# Substitutions in a minibinder against a Nocardia MarR family regulator

The target is a MarR family transcriptional regulator from Nocardia.

Target sequence: MAFTESEAKVLGALSNLDPTEALAVRQLCRATRLPETSIHRALLRLSRTGLAMGTLQGPARWRCTNRGRLAITRPVYREYAGTRP

Starting binder: SKEAEKLIELIAELAKKGGAKTLLKLLDEYENAPPEDKAQWSMFIIDKADEELSDNGVEISVYEKLKNFSPEEYDEFFSALKKEIEELEKEQ

The predicted pose of the binder on its target:
């Protein structure tokens, strides 16, 4: 399982949140410095694979799943994952 | 319908203030998406449209207006929205 750089950045940002926190797309753009288009494509892939999930109400707020936290802990992604949750 | 046309015009007019490029990119993604991805792209478009309305103080929920649309109704709505935004962008 290999993430694109955008996917790793998005999943990393979500994995660094407190368990009760979630981010809107606009907040993810600020946190990752990625264009909104890149955020949307990353979220589609992460959601499809069960690594992130969004709420049903607008604006949608996104969080990392437990599976996503595990995936981002691989050593190759160390620079994206927080070491202090 | 008449309600849908008014909503399209409102979204497109507000998008002139800064969201038009993002909406057009999302609409292109929806148009070119395989069937299994269209639902997610439609939700990204709806979420962006609601963000535009909220940023401008408009108390209309695009999500509530469109949540029961069939796939064909989504196709029709998004196609018309794309055309409206494109027309307004030509004014330069």
């Amino acid at each position: 399982m290999a993430f694109t750089e955008s996917e790793a950045k998005v999943l990393g940002a979500l994995s660094n949140l407190d368990p009760t926190e979630a981010l809107a797309v606009r907040q993810l753009c600020r946190a990752t410095r990625l264009p909104e288009t890149s955020i949307h494509r990353a979220l589609l892939r992460l959601s499809r694979t069960g690594l992130a999930m969004g709420t049903l109400q607008g604006p949608a707020r996104w969080r990392c799943t437990n599976r996503g936290r595990l995936a981002i802990t691989r050593p190759v992604y160390r620079e994206y994952a927080g070491t202090r949750p | 319908s008449k309600e849908a046309e008014k909503l399209i015009e409102l979204i497109a007019e507000l998008a002139k203030k800064g969201g038009a490029k993002t909406l057009l990119k999302l609409l292109d993604e929806y148009e070119n998406a395989p069937p299994e991805d269209k639902a997610q792209w439609s939700m990204f478009i709806i979420d962006k449209a609601d963000e535009e309305l909220s940023d401008n103080g408009v108390e209309i929920s695009v999500y509530e207006k469109l949540k029961n649309f069939s796939p064909e109704e989504y196709d029709e709505f998004f196609s018309a929205l794309k055309k409206e935004i494109e027309e307004l962008e030509k004014e330069q």

All structures and effects described here are unverified predictions from a structural model.

## Helix 3 and its neighbours

The first candidate is F44N+D55L+Y63F. In the starting binder, F44 rests against target H40, L43 and W62, D55 forms a salt bridge with target R26, and Y63 grazes target L56. Predicted affinity falls sharply. The variant cannot be placed reliably on the target, plausibly because it gives up both a large hydrophobic contact and a charge pair.

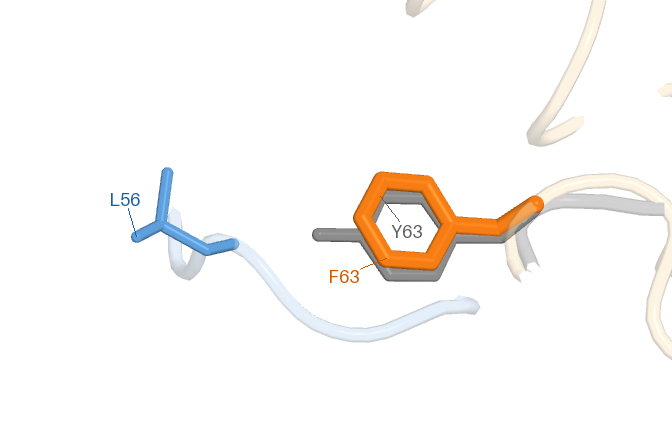
Y63F near target L56, laid onto the earlier design's pose, with the old side chain gray, the new one orange and target residues blue. Here and below, any dashes link polar atoms that lie close in one sampled model; only those that persist from model to model count as bonds in the text.

In T22I+Q40I+E51D, binder T22 initially brushes target E36, and Q40 lies against target L44. E51 pairs with target R26 but sits near the like charge of target E36. According to the prediction, this binder holds the target better, and it becomes the best design so far. I22 settles against target E36, I40 reaches target W62 as well as L44, and D51 keeps its salt bridge without the nearby repulsion. Binder M43 gains contact with target G54 and W62, while D47 loses a hydrogen bond to the target A60 backbone. Better hydrophobic packing and less charge conflict could both contribute.

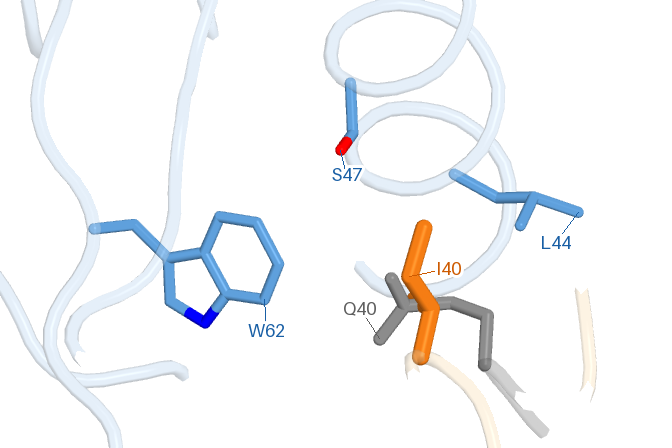
Q40I with target L44, S47 and W62.

I40T+D47I+K48Q alters binder I40, which touches target L44 and W62, D47, which meets target A60, and K48, which pairs with target E36. There is reason to expect much weaker binding. No dependable binding mode emerges. A smaller, more polar residue at 40 and the loss of the K48 salt bridge are possible causes, as is the change at 47.

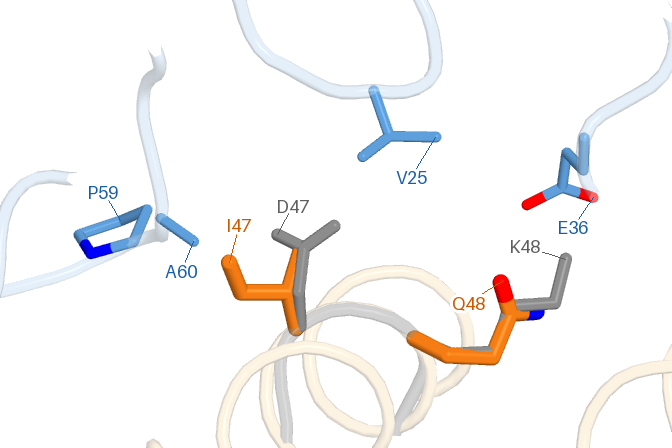
D47I+K48Q laid onto the earlier design's pose, with target V25, E36, P59 and A60.

I22M+L26F+Y63H changes binder I22 and L26, which contact target E36 and H40 respectively. It also replaces Y63, which lies along target L56, Q57 and G58 and hydrogen bonds to the L56 backbone. The predicted verdict is an impaired binder. M22 only skims target T37 and H40, while F26 keeps the H40 contact. H63 hydrogen bonds to the target backbone at L56 and G58 but covers less of that loop. Binder D37 also leaves target L44, and D51 nears target E36. Looser packing may outweigh the added hydrogen bonding.

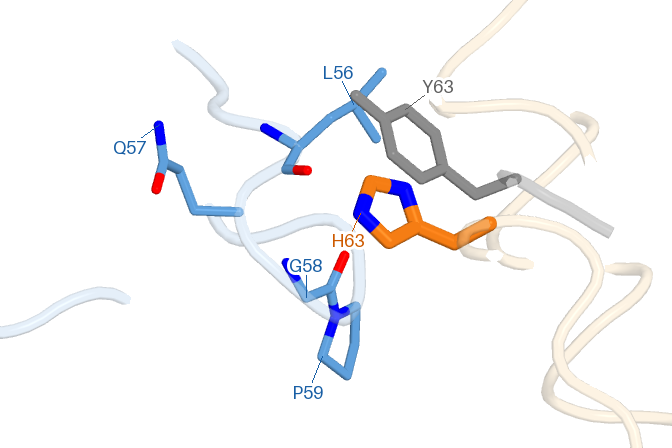
Y63H beside target L56, Q57, G58 and P59.

I40Q+D47I restores the original glutamine where binder I40 meets target L44 and W62, and replaces D47 beside target A60. The computed direction for binding is steeply downward. The model finds no trustworthy placement. Since the starting design docks with Q40, suspicion falls on D47I, which also appears in the earlier undocked I40T+D47I+K48Q. A branched hydrophobic residue may fit poorly against this target loop.

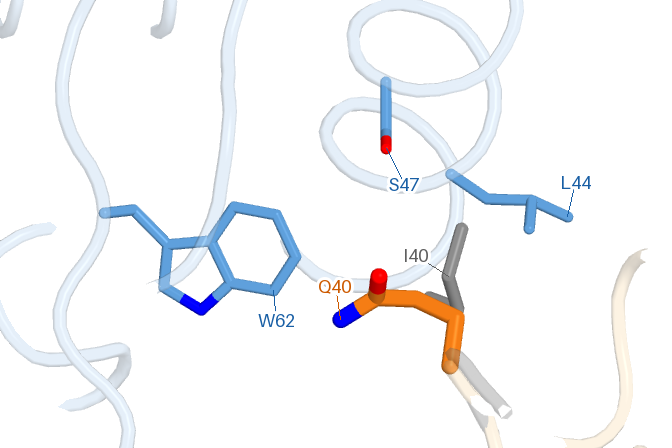
I40Q laid onto the earlier design's pose, with target L44, S47 and W62.

K25S+F44T+D55W replaces binder K25 against target T37, F44 against target H40, L43 and W62, and D55 opposite target R26. Relative to the best design so far, modelled affinity decreases greatly. The complex again has no well-defined arrangement. Threonine probably cannot fill the space of a phenyl ring, and tryptophan offers the arginine no negative charge.

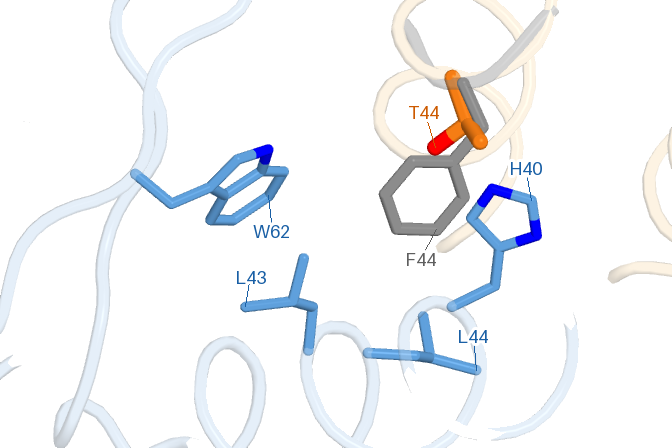
F44T laid onto the earlier design's pose, with target H40, L43, L44 and W62.

I22V+D37F+I40M involves binder I22 against target E36 and I40 against target L44 and W62. Binder D37 touches target L44 and forms a salt bridge with R48. The prediction makes this binder far worse at holding the target. F37 contacts the same residues without the charge pairing, and V22 only grazes target E36 and H40. M40 extends to target S47, while binder M43 loses target W62. The added hydrophobic bulk apparently fails to offset the lost salt bridge and packing.

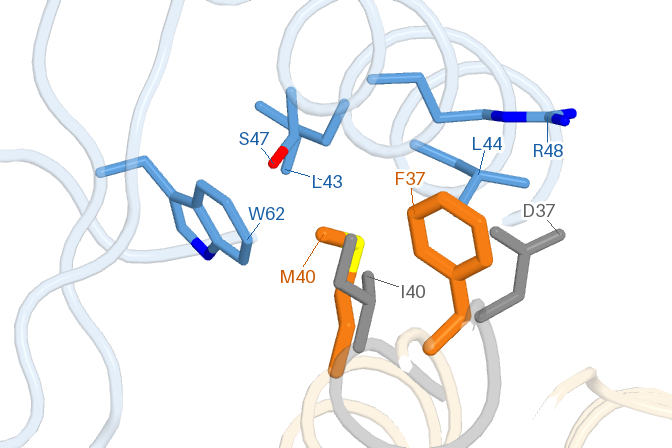
I40M+D37F with target L43, L44, S47, R48 and W62.

M43G+F44I changes adjacent binder residues: M43 contacts target G54, L56 and W62, and F44 contacts target H40, L43 and W62. Binding is expected to be much weaker. No credible docking remains. Both substitutions remove bulk beside target W62, and glycine may also destabilize helix 3.

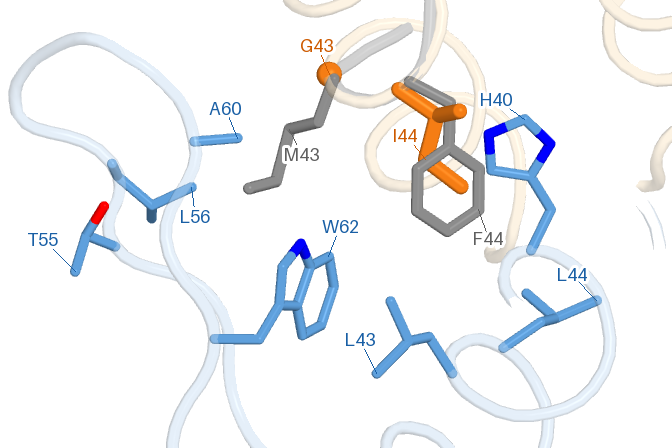
M43G+F44I laid onto the earlier design's pose, with target H40, L43, L44, T55, L56, A60 and W62.

## Outer positions on helices 3 and 5

E36K+Y74K replaces binder E36 and Y74, neither of which contacts the target consistently. The model's verdict is an improved binder, and this becomes the best design so far. Neither lysine makes a lasting contact, so the interface does not explain the gain. An effect on the binder's overall charge or fold is possible.

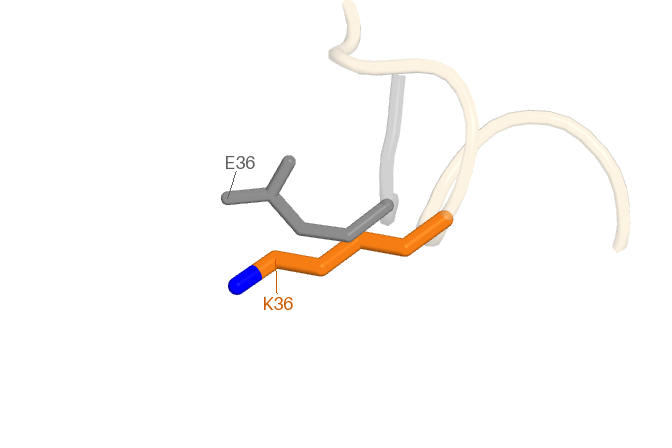
Binder E36K, with no target residue close enough to be drawn.

## The target's W62 patch and R26

D37E+F44Y+D51A changes binder D37 and D51, which pair with target R48 and R26 respectively. It also alters F44, now in contact with target V25, H40, L43 and W62. Predicted binding heads sharply downward. The variant has no reliable position on the target. The tyrosine hydroxyl may be hard to accommodate in a largely nonpolar site, but the loss of the D51 charge is also a plausible cause.

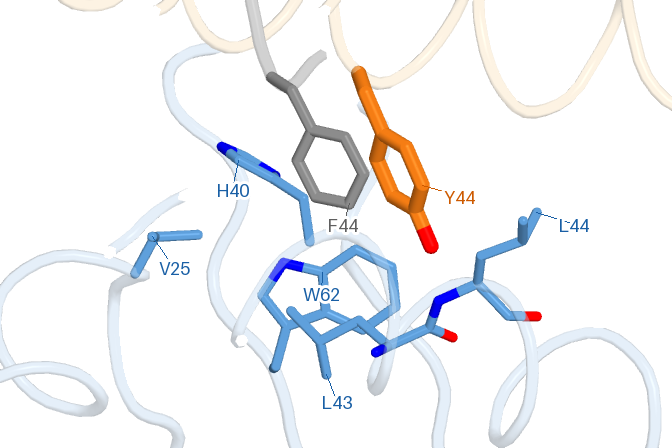
F44Y with target V25, H40, L43, L44 and W62.

In E29Q+D55E, binder E29 initially has only marginal contact with target R41, while D55 pairs with target R26. Computed affinity drops far below that of the best design so far. Q29 makes no steady contact, and E55 keeps the salt bridge. These small differences do not account for the size of the loss.

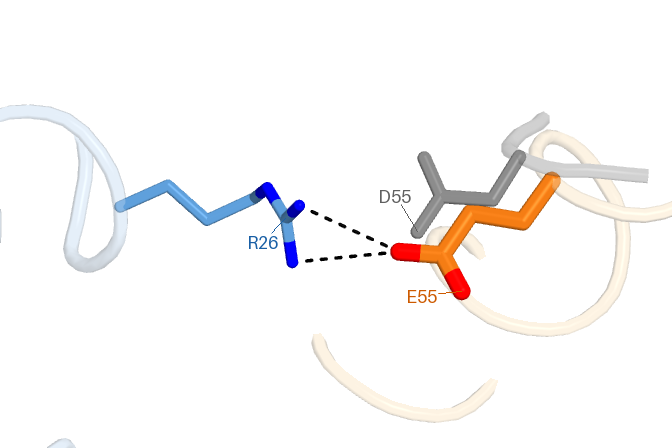
D55E with target R26.

M43T+F44H+D55Q replaces binder M43 against target G54 and W62, F44 in its site beside W62, and D55 opposite target R26. According to the model, the binder holds the target far less well. Its placement is unresolved. Smaller, more polar side chains probably suit the hydrophobic patch poorly, and glutamine cannot form a salt bridge.

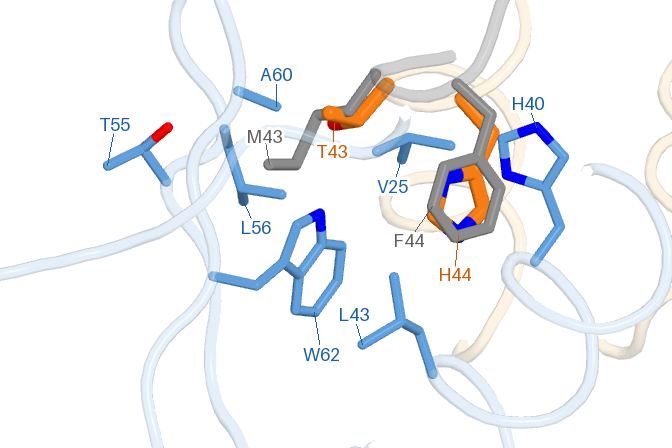
F44H+M43T with target V25, H40, L43, T55, L56, A60 and W62.

I40L+F44K+D51E alters binder I40 against target L44, F44 among target V25, H40, L43 and W62, and D51 opposite target R26. There is reason to expect far weaker binding. The model cannot settle on a complex. Leucine is a conservative replacement and the starting design docks with E51, so the likeliest cause is a charged lysine in the phenylalanine's site.

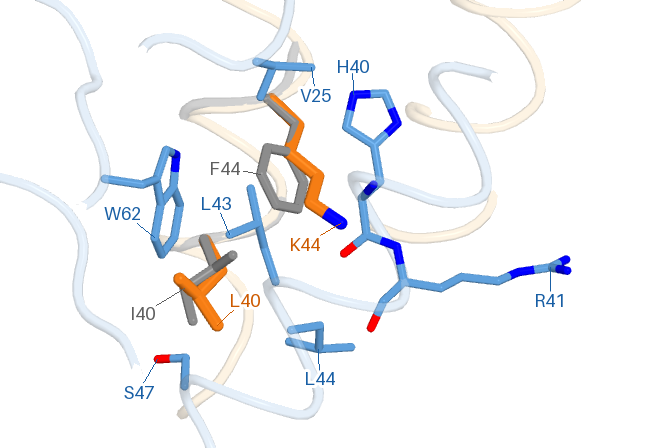
F44K+I40L laid onto the earlier design's pose, with target V25, H40, R41, L43, L44, S47 and W62.

M43Q+D51Y+K83E changes binder M43, which touches target G54 and W62, D51, which pairs with target R26, and K83, which has no persistent contact. The result is predicted to be a severely impaired binder. Q43 meets target L56 instead. Y51 lies against target R26 and hydrogen bonds to it, but binder D55 loses its salt bridge there. Leaving the arginine without either acidic partner, together with the lost methionine packing, probably explains the decline.

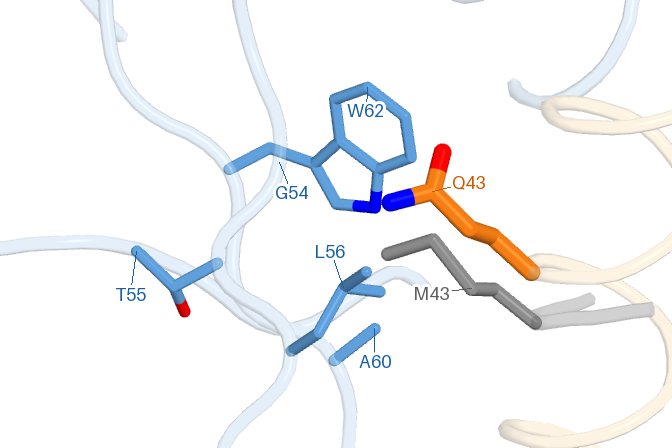
M43Q with target G54, T55, L56, A60 and W62.

S42A+D55E+Y63F replaces binder S42, which makes no steady contact, D55 opposite target R26, and Y63 against target G58. The modelled trend in binding is strongly downward. A42 makes no lasting contact, E55 retains the salt bridge, and F63 shifts to target Q57. The contacts offer little explanation. Both candidates containing D55E fare badly, which suggests that side-chain length matters at 55, although neither isolates it.

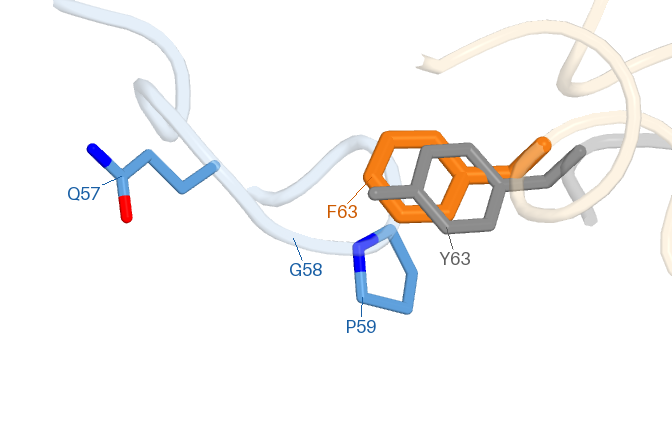
Y63F beside target Q57, G58 and P59.

## Positions on helices 1, 2 and 5

E5R+A20G+E91Q changes binder residues that have no regular contact with the target. Predicted affinity increases, and this candidate becomes the best design so far. The new residues make no steady contacts either, leaving the gain unexplained by the interface. Like E36K+Y74K, this set makes the binder less negative, but that may be incidental.

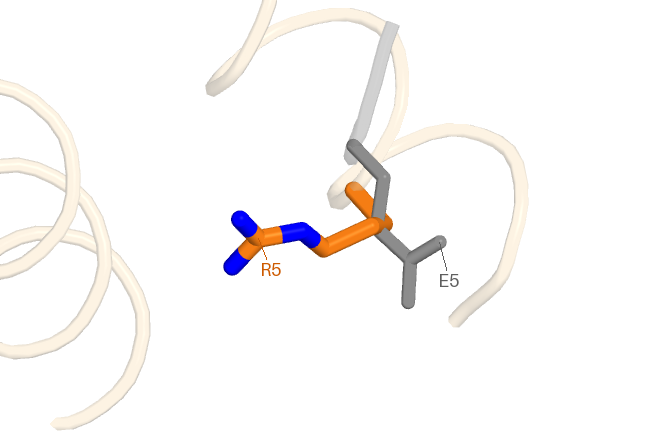
Binder E5R, with no target residue close enough to be drawn.

In E3K+K25E, binder E3 has no steady target contact, while K25 rests on target T37 near the like charge of target R41. According to the prediction, the binder is about as good at holding the target as before, and the substitutions are not carried forward. K3 makes no lasting contact, and E25 only brushes target T37. Relief of repulsion may be offset by reduced packing.

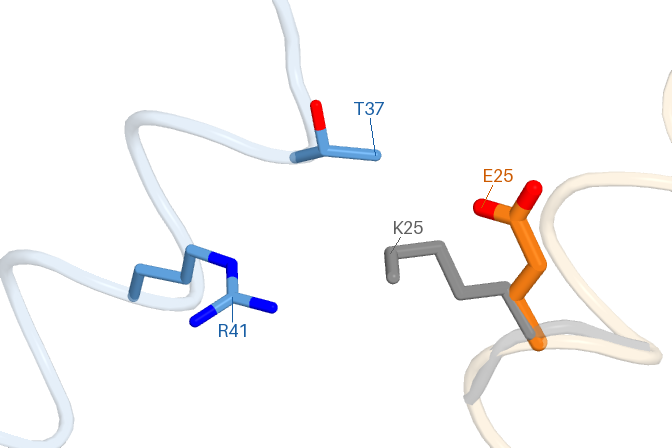
K25E with target T37 and R41.

## The complex as a whole

The best design overall carries E5R+A20G+T22I+E36K+Q40I+E51D+Y74K+E91Q. It is predicted to bind far better than the starting design, with a confidently modelled interface.

Final binder: SKEARKLIELIAELAKKGGGKILLKLLDEYENAPPKDKAIWSMFIIDKADDELSDNGVEISVYEKLKNFSPEEKDEFFSALKKEIEELEKQQ

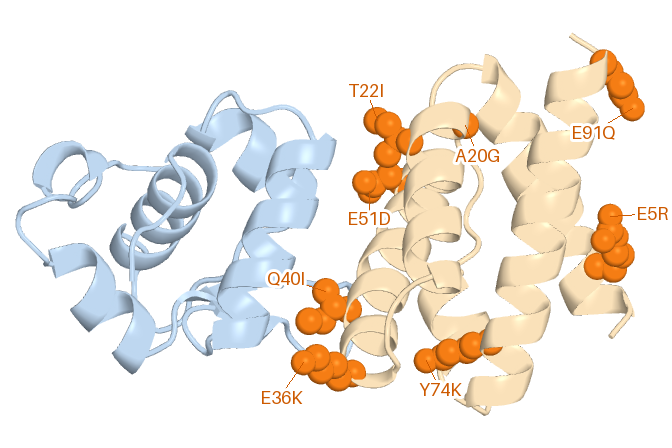
The whole final complex, with the target pale blue, the binder pale orange and side chains that differ from the start as orange spheres.

The predictions favor a hydrophobic centre on binder helix 3. F44 sits among target V25, H40, L43 and W62, M43 covers target G54, A60 and W62, and I40 and W41 meet target L44. Every candidate that replaces F44 loses reliable docking, even with tyrosine, although each also carries other substitutions.

Around this centre, the predictions favor complementary charges: binder D51 and D55 for target R26, D37 for target R48, and K48 for target E36. At the edges, binder I22 and L26 provide packing against target E36 and H40, and Y63 hydrogen bonds to the target backbone at G58. Binder position 25 appears to tolerate either charge, and changes away from the interface can help.

The modelled results argue against smaller or more polar residues at binder positions 43 and 44, isoleucine at 47, glutamate at 55, and removal of the charges that form these salt bridges. Because every candidate combines substitutions, these preferences for individual positions remain inferences.